# Antibody replacements at the surface of a helix-turn-helix protein

A loop tyrosine stood at the heart of the site examined here, between a glutamate-bearing helix and a pair of arginines. It belonged to the target, a helix-turn-helix domain protein from the Bacteroidota/Chlorobiota group.

Target sequence: MIKINRIAEVFNEHSVYNRRIAELLDVSESTVSRWVHNKQQPDVHKLYKIAEYLKIDIRDLFYPTKWSDGK

Starting antibody Fv: VH: QVQLQQSGPRLVRPSQTLSLTCAISGDSVSATLAQWSWIRQSPSRGLEWLGRTYYNRRWKDDYAVSVKSRITVNPDTSRNQFTLQLNSVTPEDTALYYCARYSFEGEEPLRGFGYWGQGTLVTVSS VL: QSALTQPASVSGSPGQSITISCTGTSSDIERFDGVSWYQQHPDKAPKVLLYEVSKRPSGVSSRFSGSKSGNTASLTISGLQAEDQADYHCSSGVSPRIRVFGGGTKLTVL

Co-folded model of the target and the binder:
């Protein structure tokens, strides 16, 4: 499985638990668990709200890609 | 299986630096979902979380306020270990020191201290 | 002083249920969603019993259960056994990056 989002790492660093995010976004805890494990991706609006809530750059929710480095 | 093996001196004189090492097997010190922590225990204070180091895009650390001015926790990727340095020790730093792994993803327990070293009793006295 | 308050000791008889409390002094209960509990026998390292308030790792008996209400988390041990005689510690965050342990509770099985 390709890991696209860094939600697990971000939640771990910020001591944020799936239950709280599920409440914030009005989704089930199992839905947040699927995001955390990269089995499903949140839509862009939900990513925006997570980043806003944690006060981080939305790009921090993703692994960087290096395709533009062209070397 | 993740295992943590501690080493270091058991007697340290006041005003010196306490240094302990925790060697890791079954995981990498640079694993992005692990936090490598030091915790100490004394009869008077119980378990006391001291601090952590972890890799998240770069090496980061966080320390308990009570020791922040004196503590450093360093990773060593070449030896797959991490160290505790506690400066200017006093007899109040006498304790049983543990290293521990806190994890968010992977093996259970998630978001708990699931793996502990064997403990090192450090005595600070003249 | 720990930011998490536990009773210094509790006791119970074999077969009974006991509850150990862990109370934070902060009203910010977000960090209390991450309460974990540890059992420690003499001369041994702590062993995790519960994480995220009530979740049990594989291999931990269902006799151990957890709950929270407000800023108090509780560990309940049902069907108390002699082997349960140990120290019990709670842990939680006091801020996003700083963790603390409770003062610990000595359980005596009479």
């Amino acid at each position: 499985m390709i890991k696209i989002n860094r939600i697990a790492e971000v939640f771990n660093e910020h001591s944020v638990y799936n239950r709280r995010i599920a409440e914030l976004l009005d989704v089930s805890e199992s839905t947040v668990s699927r995001w955390v494990h990269n089995k499903q991706q949140p839509d862009v609006h939900k990513l925006y709200k997570i980043a806003e809530y944690l006060k981080i750059d939305i790009r921090d929710l993703f692994y960087p890609t290096k395709w533009s480095d062209g070397k | 299986q993740v295992q943590l093996q501690q080493s270091g001196p058991r007697l340290v004189r006041p005003s010196q630096t306490l240094s302990l090492t925790c060697a890791i097997s079954g995981d990498s010190v640079s694993a992005t979902l692990a936090q490598w922590s030091w915790i100490r225990q004394s009869p008077s204070r119980g378990l006391e979380w001291l601090g952590r180091t972890y890799y998240n895009r770069r090496w980061k650390d966080d320390y308990a306020v009570s020791v922040k001015s004196r503590i450093t926790v360093n990773p060593d990727t070449s030896r797959n270990q991490f160290t505790l340095q506690l400066n200017s020790v006093t007899p109040e730093d006498t304790a049983l020191y543990y290293c521990a792994r806190y994890s968010f993803e992977g093996e259970e327990p998630l978001r708990g201290f699931g793996y502990w070293g064997q403990g090192t009793l450090v005595t600070v006295s003249s | 002083q720990s930011a998490l308050t536990q009773p210094a000791s509790v006791s119970g008889s074999p077969g009974q249920s006991i509850t150990i409390s862990c109370t934070g002094t902060s009203s910010d209960i977000e960090r209390f969603d991450g309460v974990s509990w540890y059992q420690q026998h003499p001369d041994k390292a702590p062993k995790v019993l519960l994480y995220e308030v009530s979740k049990r790792p594989s291999g931990v008996s269902s006799r151990f259960s957890g709950s929270k209400s407000g800023n108090t988390a509780s560990l309940t041990i049902s069907g108390l056994q002699a082997e349960d005689q140990a120290d019990y510690h709670c842990s939680s965050g006091v801020s996003p990056r700083i963790r603390v342990f409770g003062g610990g509770t000595k359980l005596t099985v009479l």

All structures and outcomes below were computed with a structural model, and remain plausible but untested predictions. Antibody residues are marked HC (heavy chain) or LC (light chain) and numbered sequentially along each chain; unmarked residues are the target's. Each design was built on and compared with the current lead, initially the starting antibody.

## 1. HC Gln35 and LC Arg99

Leucine in place of HC Gln35, with lysine in place of LC Arg99, was predicted to stabilize the complex. The leucine rested against Asn12, whose backbone the glutamine had hydrogen-bonded. The lysine hydrogen-bonded to Ser15, which the arginine had only grazed. HC Asn56 also gained a bond to the Glu9 backbone, while LC Arg97 lost its salt bridge with Glu13. This design became the current lead.

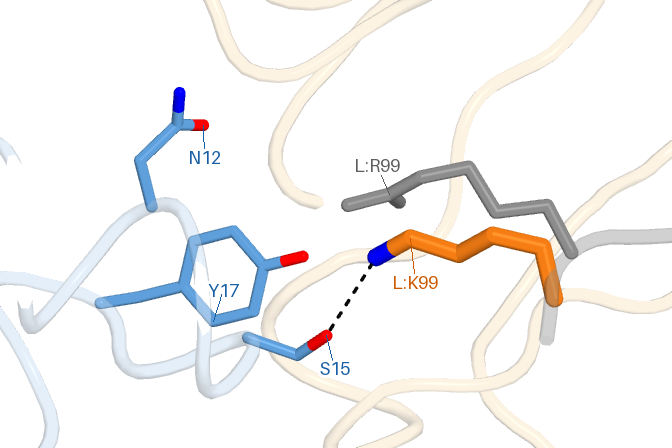
Lysine (new, orange) in place of LC Arg99 (old, gray), with target Asn12, Ser15 and Tyr17 in blue. Throughout, dashed lines are the polar contacts of just the one model drawn; some don't hold up in repeat predictions, and the text doesn't count them.

## 2. HC Glu108, LC Asp33 and LC Ser95

With aspartate in place of HC Glu108, arginine in place of LC Asp33 and glycine in place of LC Ser95, the antibody was predicted to bind far worse. It could not be placed reliably on the target. LC Asp33 had formed salt bridges with Arg19 and Arg20, so repulsion of the new arginine was a plausible cause.

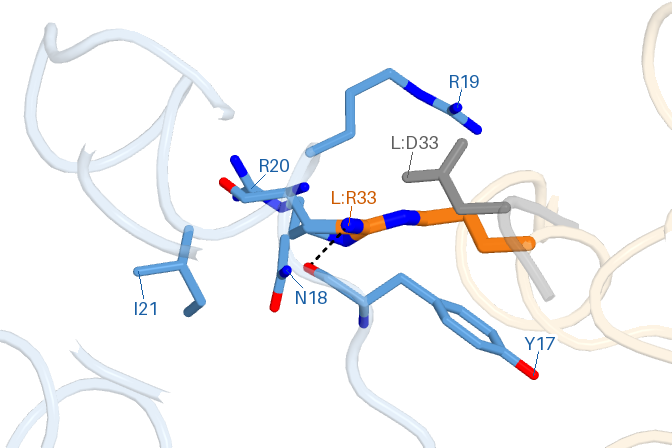
Arginine in place of LC Asp33, with target Tyr17, Arg19 and Arg20.

## 3. LC Glu52 and LC Pro96

Methionine in place of LC Glu52 and lysine in place of LC Pro96 were together predicted to be neutral. Methionine preserved the contact with Tyr17. Lysine, like proline, lay against His14 and bonded to Ser15 through its own backbone, which may explain the tolerance. LC Asp33 lost its salt bridge with Arg20 at no evident net cost. Neither replacement was kept.

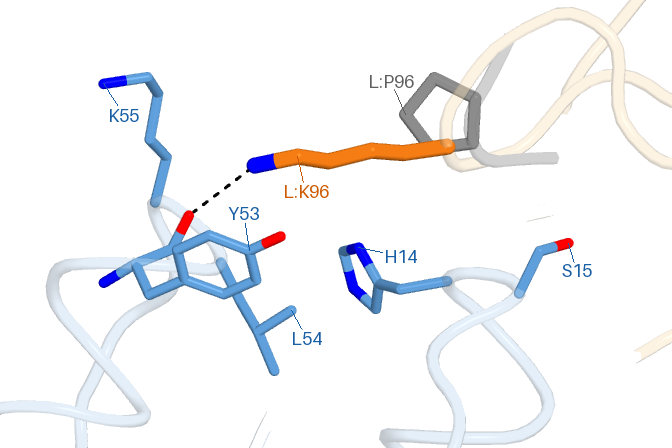
Lysine in place of LC Pro96, with target His14 and Ser15.

## 4. HC Thr32, HC Leu33 and LC Glu30

Arginine in place of HC Thr32, with threonine in place of both HC Leu33 and LC Glu30, was predicted to be deleterious. The antibody shifted, and the arginine lay against Tyr63 and Pro64, giving up the threonine's hydrogen bond to Glu9. HC Thr33 retained little of the leucine's packing against Ala8 and Glu9, and LC Thr30 lacked the glutamate's bond to Tyr53. The current lead stood.

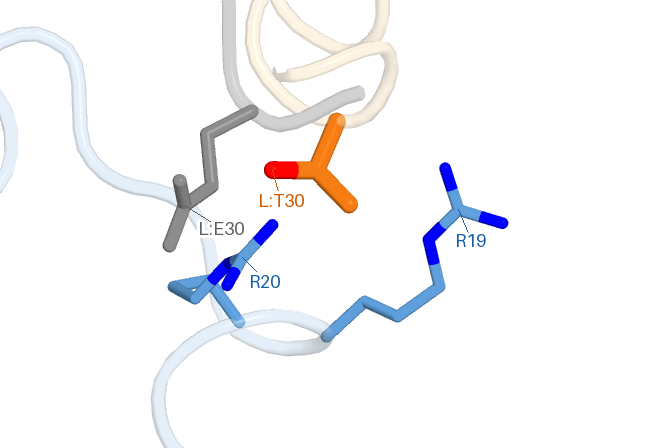
Threonine in place of LC Glu30, with target Arg19 and Arg20 and the old binder superimposed on the new pose.

## 5. HC Tyr54, HC Arg57 and LC Glu30

Glutamine in place of HC Tyr54, with serine in place of both HC Arg57 and LC Glu30, made binding far less likely, by the model. No dependable arrangement emerged. The original residues had bonded to Glu13, Asp60 and Tyr53, respectively, and the smaller side chains probably could not sustain those contacts. The design was dropped.

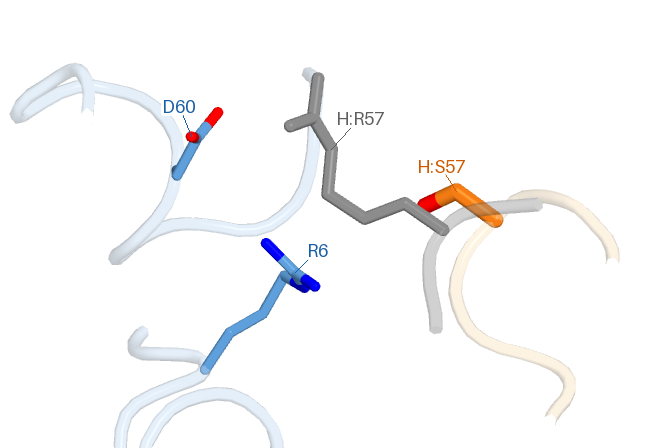
Serine in place of HC Arg57, with target Arg6 and Asp60.

## 6. LC Glu30 and LC Asp33

A design with glutamine in place of LC Glu30 and glutamate in place of LC Asp33 was predicted to bind more weakly. Glutamine still bonded to Tyr53 and added a bond to Arg20, while the longer acid paired with Arg19 but no longer with Arg20. Less negative charge near these arginines may have mattered, as may a lost bond between HC Tyr54 and Glu13. Neither replacement advanced.

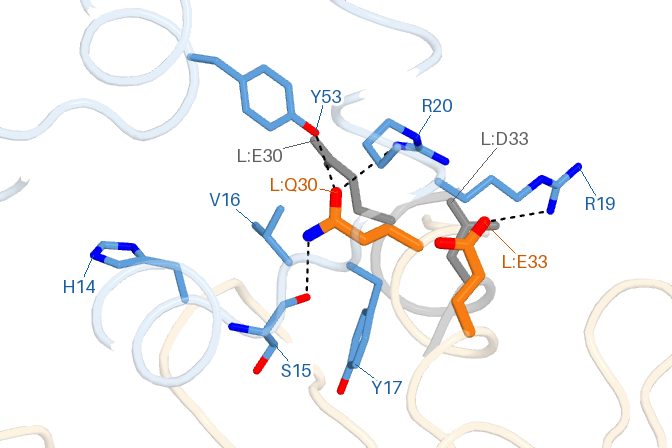
Glutamine in place of LC Glu30 and glutamate in place of LC Asp33, with target Arg19, Arg20 and Tyr53.

## 7. HC Arg57, HC Glu108 and LC Arg97

Tyrosine in place of HC Arg57, leucine in place of HC Glu108 and histidine in place of LC Arg97 were predicted to destabilize the complex. The original residues had supplied a salt bridge with Asp60 and packing against Arg6, His37 and Glu13. The new geometry was too uncertain to show which mattered, and the current lead remained.

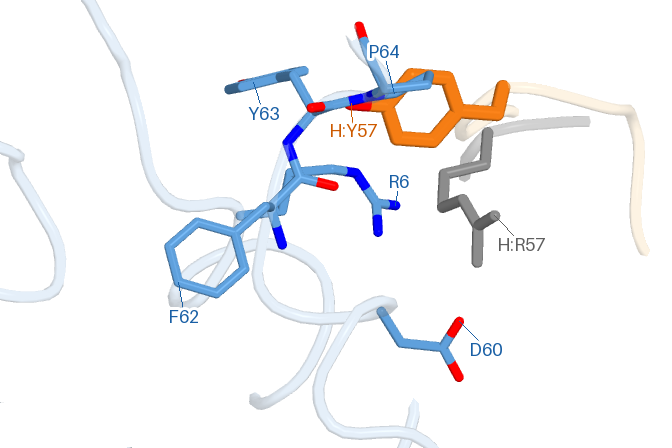
Tyrosine in place of HC Arg57, overlaid on the earlier pose, with target Arg6 and Asp60.

## 8. HC Leu35, HC Arg57 and HC Glu108

Worse binding was predicted for phenylalanine in place of HC Leu35, isoleucine in place of HC Arg57 and arginine in place of HC Glu108. Phenylalanine stayed against Asn12. Isoleucine touched Arg6 and Pro64 but had no charge to pair with Asp60, and the new arginine abandoned the contact with His37. HC Thr32 also left Glu9. The design was set aside.

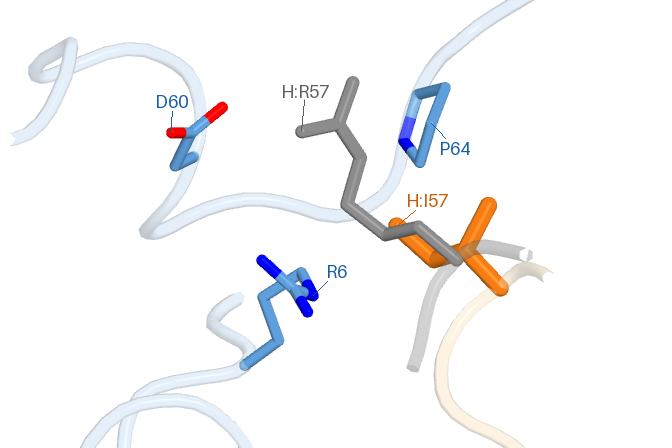
Isoleucine in place of HC Arg57, with target Arg6, Asp60 and Pro64.

## 9. HC Asn56, HC Gly106 and LC Ser54

With serine in place of HC Asn56 and aspartate in place of both HC Gly106 and LC Ser54, the antibody was predicted to bind far more tightly. In a shifted pose, the serine nestled against Glu13 and kept Arg6, Glu9 and Glu13 as hydrogen-bond partners. Both aspartates occupied positions that had lacked consistent contact: HC Asp106 hydrogen-bonded to Asn18, Ser33 and His37, and LC Asp54 formed a salt bridge with Arg19. These additions probably helped, though their effects were not separated. The design became the current lead.

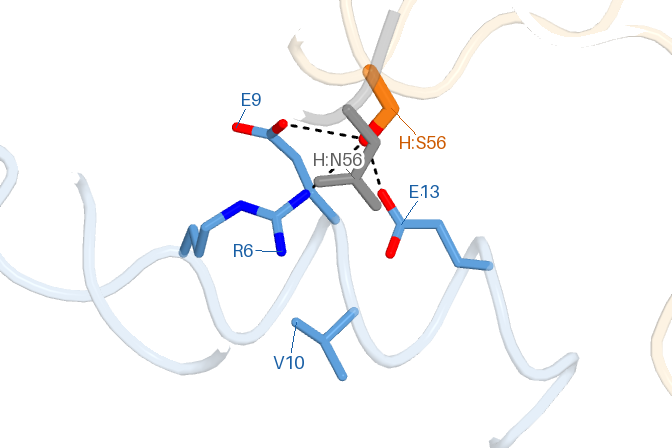
Serine in place of HC Asn56, with target Arg6, Glu9 and Glu13.

## 10. HC Ala34, HC Leu35 and HC Glu105

Valine in place of HC Ala34, glutamine in place of HC Leu35 and aspartate in place of HC Glu105 were predicted to be beneficial. The restored glutamine hydrogen-bonded to Asn12, which leucine by then only skimmed, suggesting that this position's preference depended on the pose. Valine brushed Asn12, HC Phe104 gained contact with Val16, and the shorter acid lost its bond to His37. All three replacements entered the current lead.

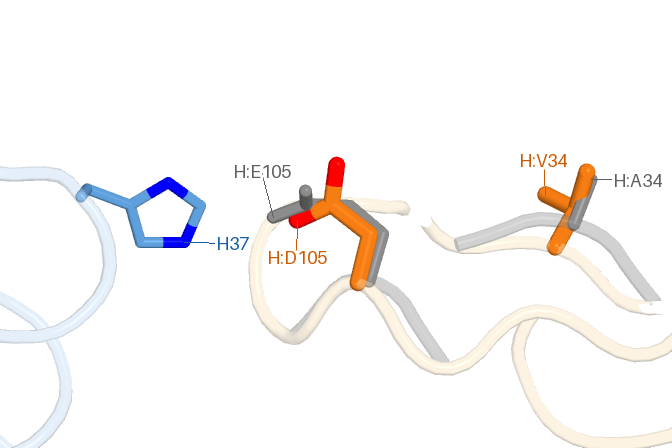
Aspartate in place of HC Glu105 and valine in place of HC Ala34, with target His37.

## 11. HC Asp106, HC Glu107 and LC Ile29

Glutamate in place of HC Asp106, serine in place of HC Glu107 and leucine in place of LC Ile29 left the antibody less likely to bind, by the model. The longer acid still bonded to Asn18 and Ser33 but merely leaned on His37. Serine forfeited the salt bridge with Lys39, and leucine added only a glancing contact with Arg20. None was retained.

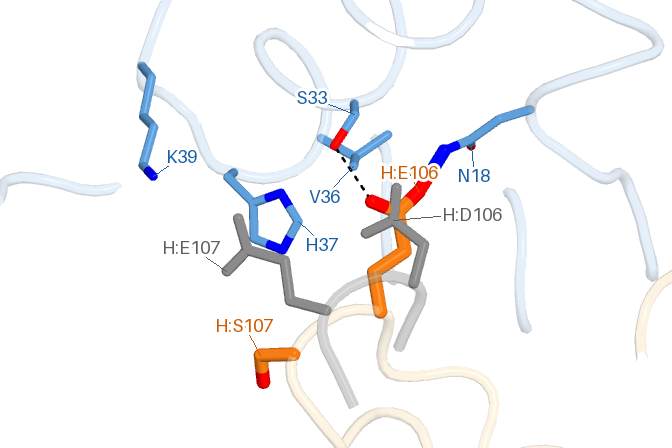
Glutamate in place of HC Asp106 and serine in place of HC Glu107, with target Asn18, Ser33, His37 and Lys39.

## 12. HC Ser56 and HC Arg57

Lysine in place of HC Ser56 and leucine in place of HC Arg57 were predicted to destabilize the complex greatly. Lysine formed a salt bridge with Glu13, but lost the serine's bonds to Arg6 and Glu9 and put its own positive charge beside Arg6. Leucine made no lasting contact where arginine had touched Arg6. The losses apparently outweighed the new bridge, and the current lead stood.

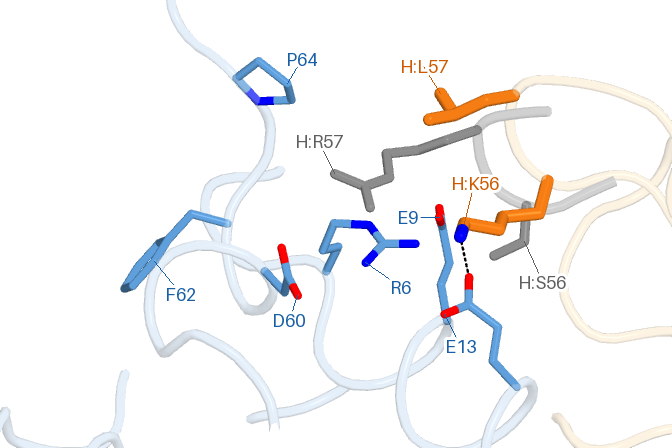
Lysine in place of HC Ser56 and leucine in place of HC Arg57, with target Arg6, Glu9 and Glu13.

## 13. LC Asp33 and LC Gly34

Weaker binding was predicted with leucine in place of LC Asp33 and alanine in place of LC Gly34. Leucine lost both the aspartate's salt bridge with Arg20 and its contact with Tyr17. Alanine met Tyr17 more fully than glycine had, but seemingly could not compensate. The design was not carried forward.

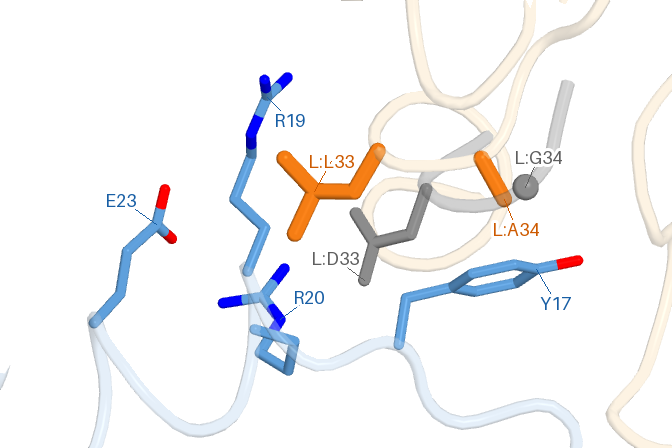
Leucine in place of LC Asp33 and alanine in place of LC Gly34, with target Tyr17, Arg19 and Arg20.

## 14. HC Phe104, HC Asp106 and HC Glu107

A design with asparagine in place of HC Phe104, glutamate in place of HC Asp106 and aspartate in place of HC Glu107 was predicted to bind worse. The phenyl ring had covered Phe11, Asn12, Ser15, Val16 and Tyr17; asparagine covered less, although it bonded to the target backbone. HC Glu106 kept the aspartate's partners, but HC Asp107 no longer reached Lys39, and LC Lys55 lost its salt bridge with Glu29. The current lead was unchanged.

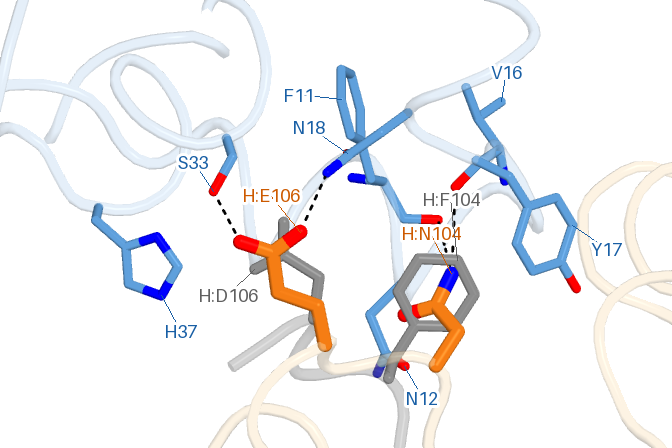
Asparagine in place of HC Phe104 and glutamate in place of HC Asp106, with target Phe11, Tyr17, Asn18 and His37.

## 15. HC Arg57, LC Glu30 and LC Asp33

Tryptophan in place of HC Arg57, tyrosine in place of LC Glu30 and methionine in place of LC Asp33 were predicted to be strongly deleterious. Tryptophan lay against Tyr63 and Pro64 rather than Arg6, and tyrosine lost the bond to Tyr53. Methionine engaged Ser15 instead of Tyr17 and Arg20. Removing both acids near the target's arginines probably contributed, and the design was discarded.

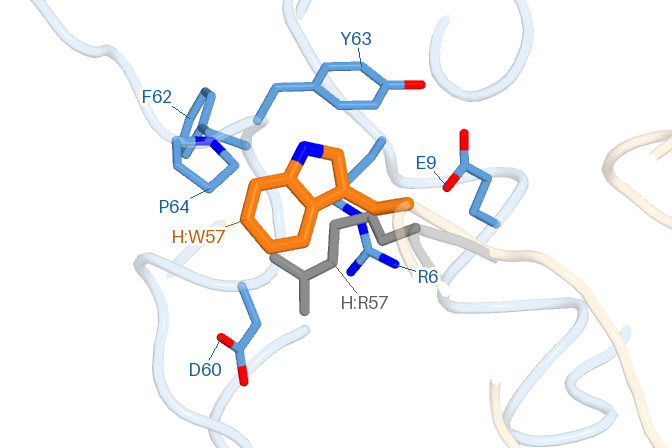
Tryptophan in place of HC Arg57, with target Arg6, Tyr63 and Pro64.

## 16. HC Leu33, HC Phe104 and HC Asp105

With alanine in place of HC Leu33, tyrosine in place of HC Phe104 and isoleucine in place of HC Asp105, the antibody was predicted to bind more weakly. Alanine reached Ala8 but no longer Glu9. Tyrosine lost the contacts with Ser15 and Val16, perhaps to accommodate its hydroxyl. Isoleucine, like aspartate, scarcely met His37. None was kept.

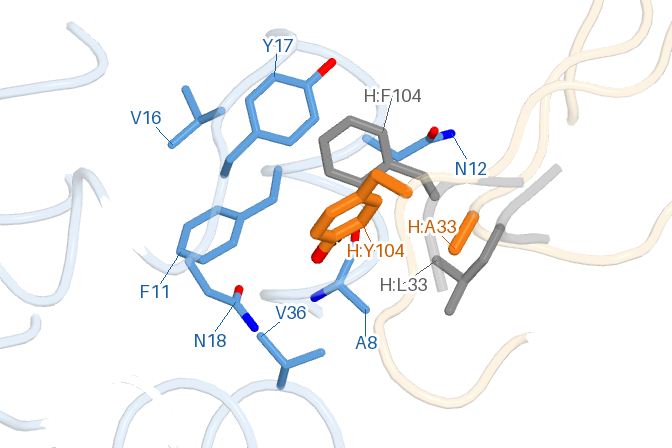
Tyrosine in place of HC Phe104 and alanine in place of HC Leu33, with target Ala8, Phe11, Val16 and Tyr17.

## What the predictions favored

Design 10 was the best overall, and was predicted to bind far better than the starting antibody. It differed from the start by HC Val34, HC Ser56, HC Asp105, HC Asp106, LC Asp54 and LC Lys99.

Final sequence: VH: QVQLQQSGPRLVRPSQTLSLTCAISGDSVSATLVQWSWIRQSPSRGLEWLGRTYYSRRWKDDYAVSVKSRITVNPDTSRNQFTLQLNSVTPEDTALYYCARYSFDDEEPLRGFGYWGQGTLVTVSS VL: QSALTQPASVSGSPGQSITISCTGTSSDIERFDGVSWYQQHPDKAPKVLLYEVDKRPSGVSSRFSGSKSGNTASLTISGLQAEDQADYHCSSGVSPRIKVFGGGTKLTVL

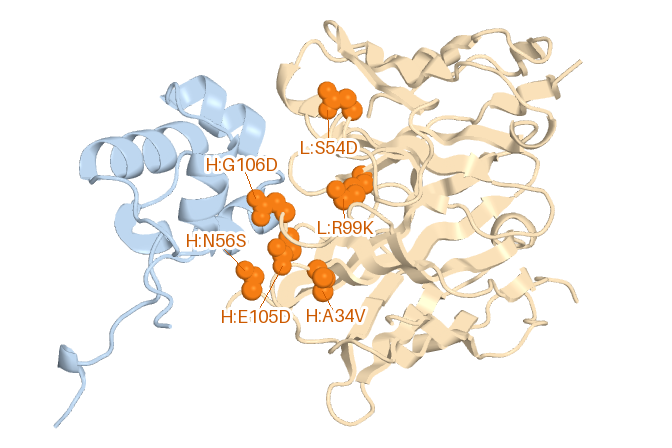
The final complex, with the target pale blue, the antibody pale orange and side chains that differ from the start as orange spheres.

Because replacements always came in groups, preferences at single positions remained inferences. The predictions favored acids facing the target's basic and polar residues: LC Asp33 at Arg20, LC Asp54 at Arg19, LC Glu30 at Tyr53, HC Glu107 at Lys39, and HC Asp106 among Asn18, Ser33 and His37. They also favored a small hydrogen-bonding side chain, HC Ser56, amid Arg6, Glu9 and Glu13. Nonpolar packing came from HC Leu33 against Ala8 and Glu9, and from HC Phe104 against Phe11 and the Tyr17 loop. LC Glu52 and LC Pro96 tolerated the replacements tried.

The predictions disfavored every design that replaced LC Asp33, even with glutamate, and every design that replaced LC Glu30, HC Leu33 or HC Phe104. The same held for HC Arg57, which the contacts did not fully explain, since it sat near the like-charged Arg6. By the model, the changes to avoid were removing or reversing negative charge near Arg19 and Arg20, lengthening HC Asp106, shortening HC Glu107, and putting a long basic side chain in place of HC Ser56.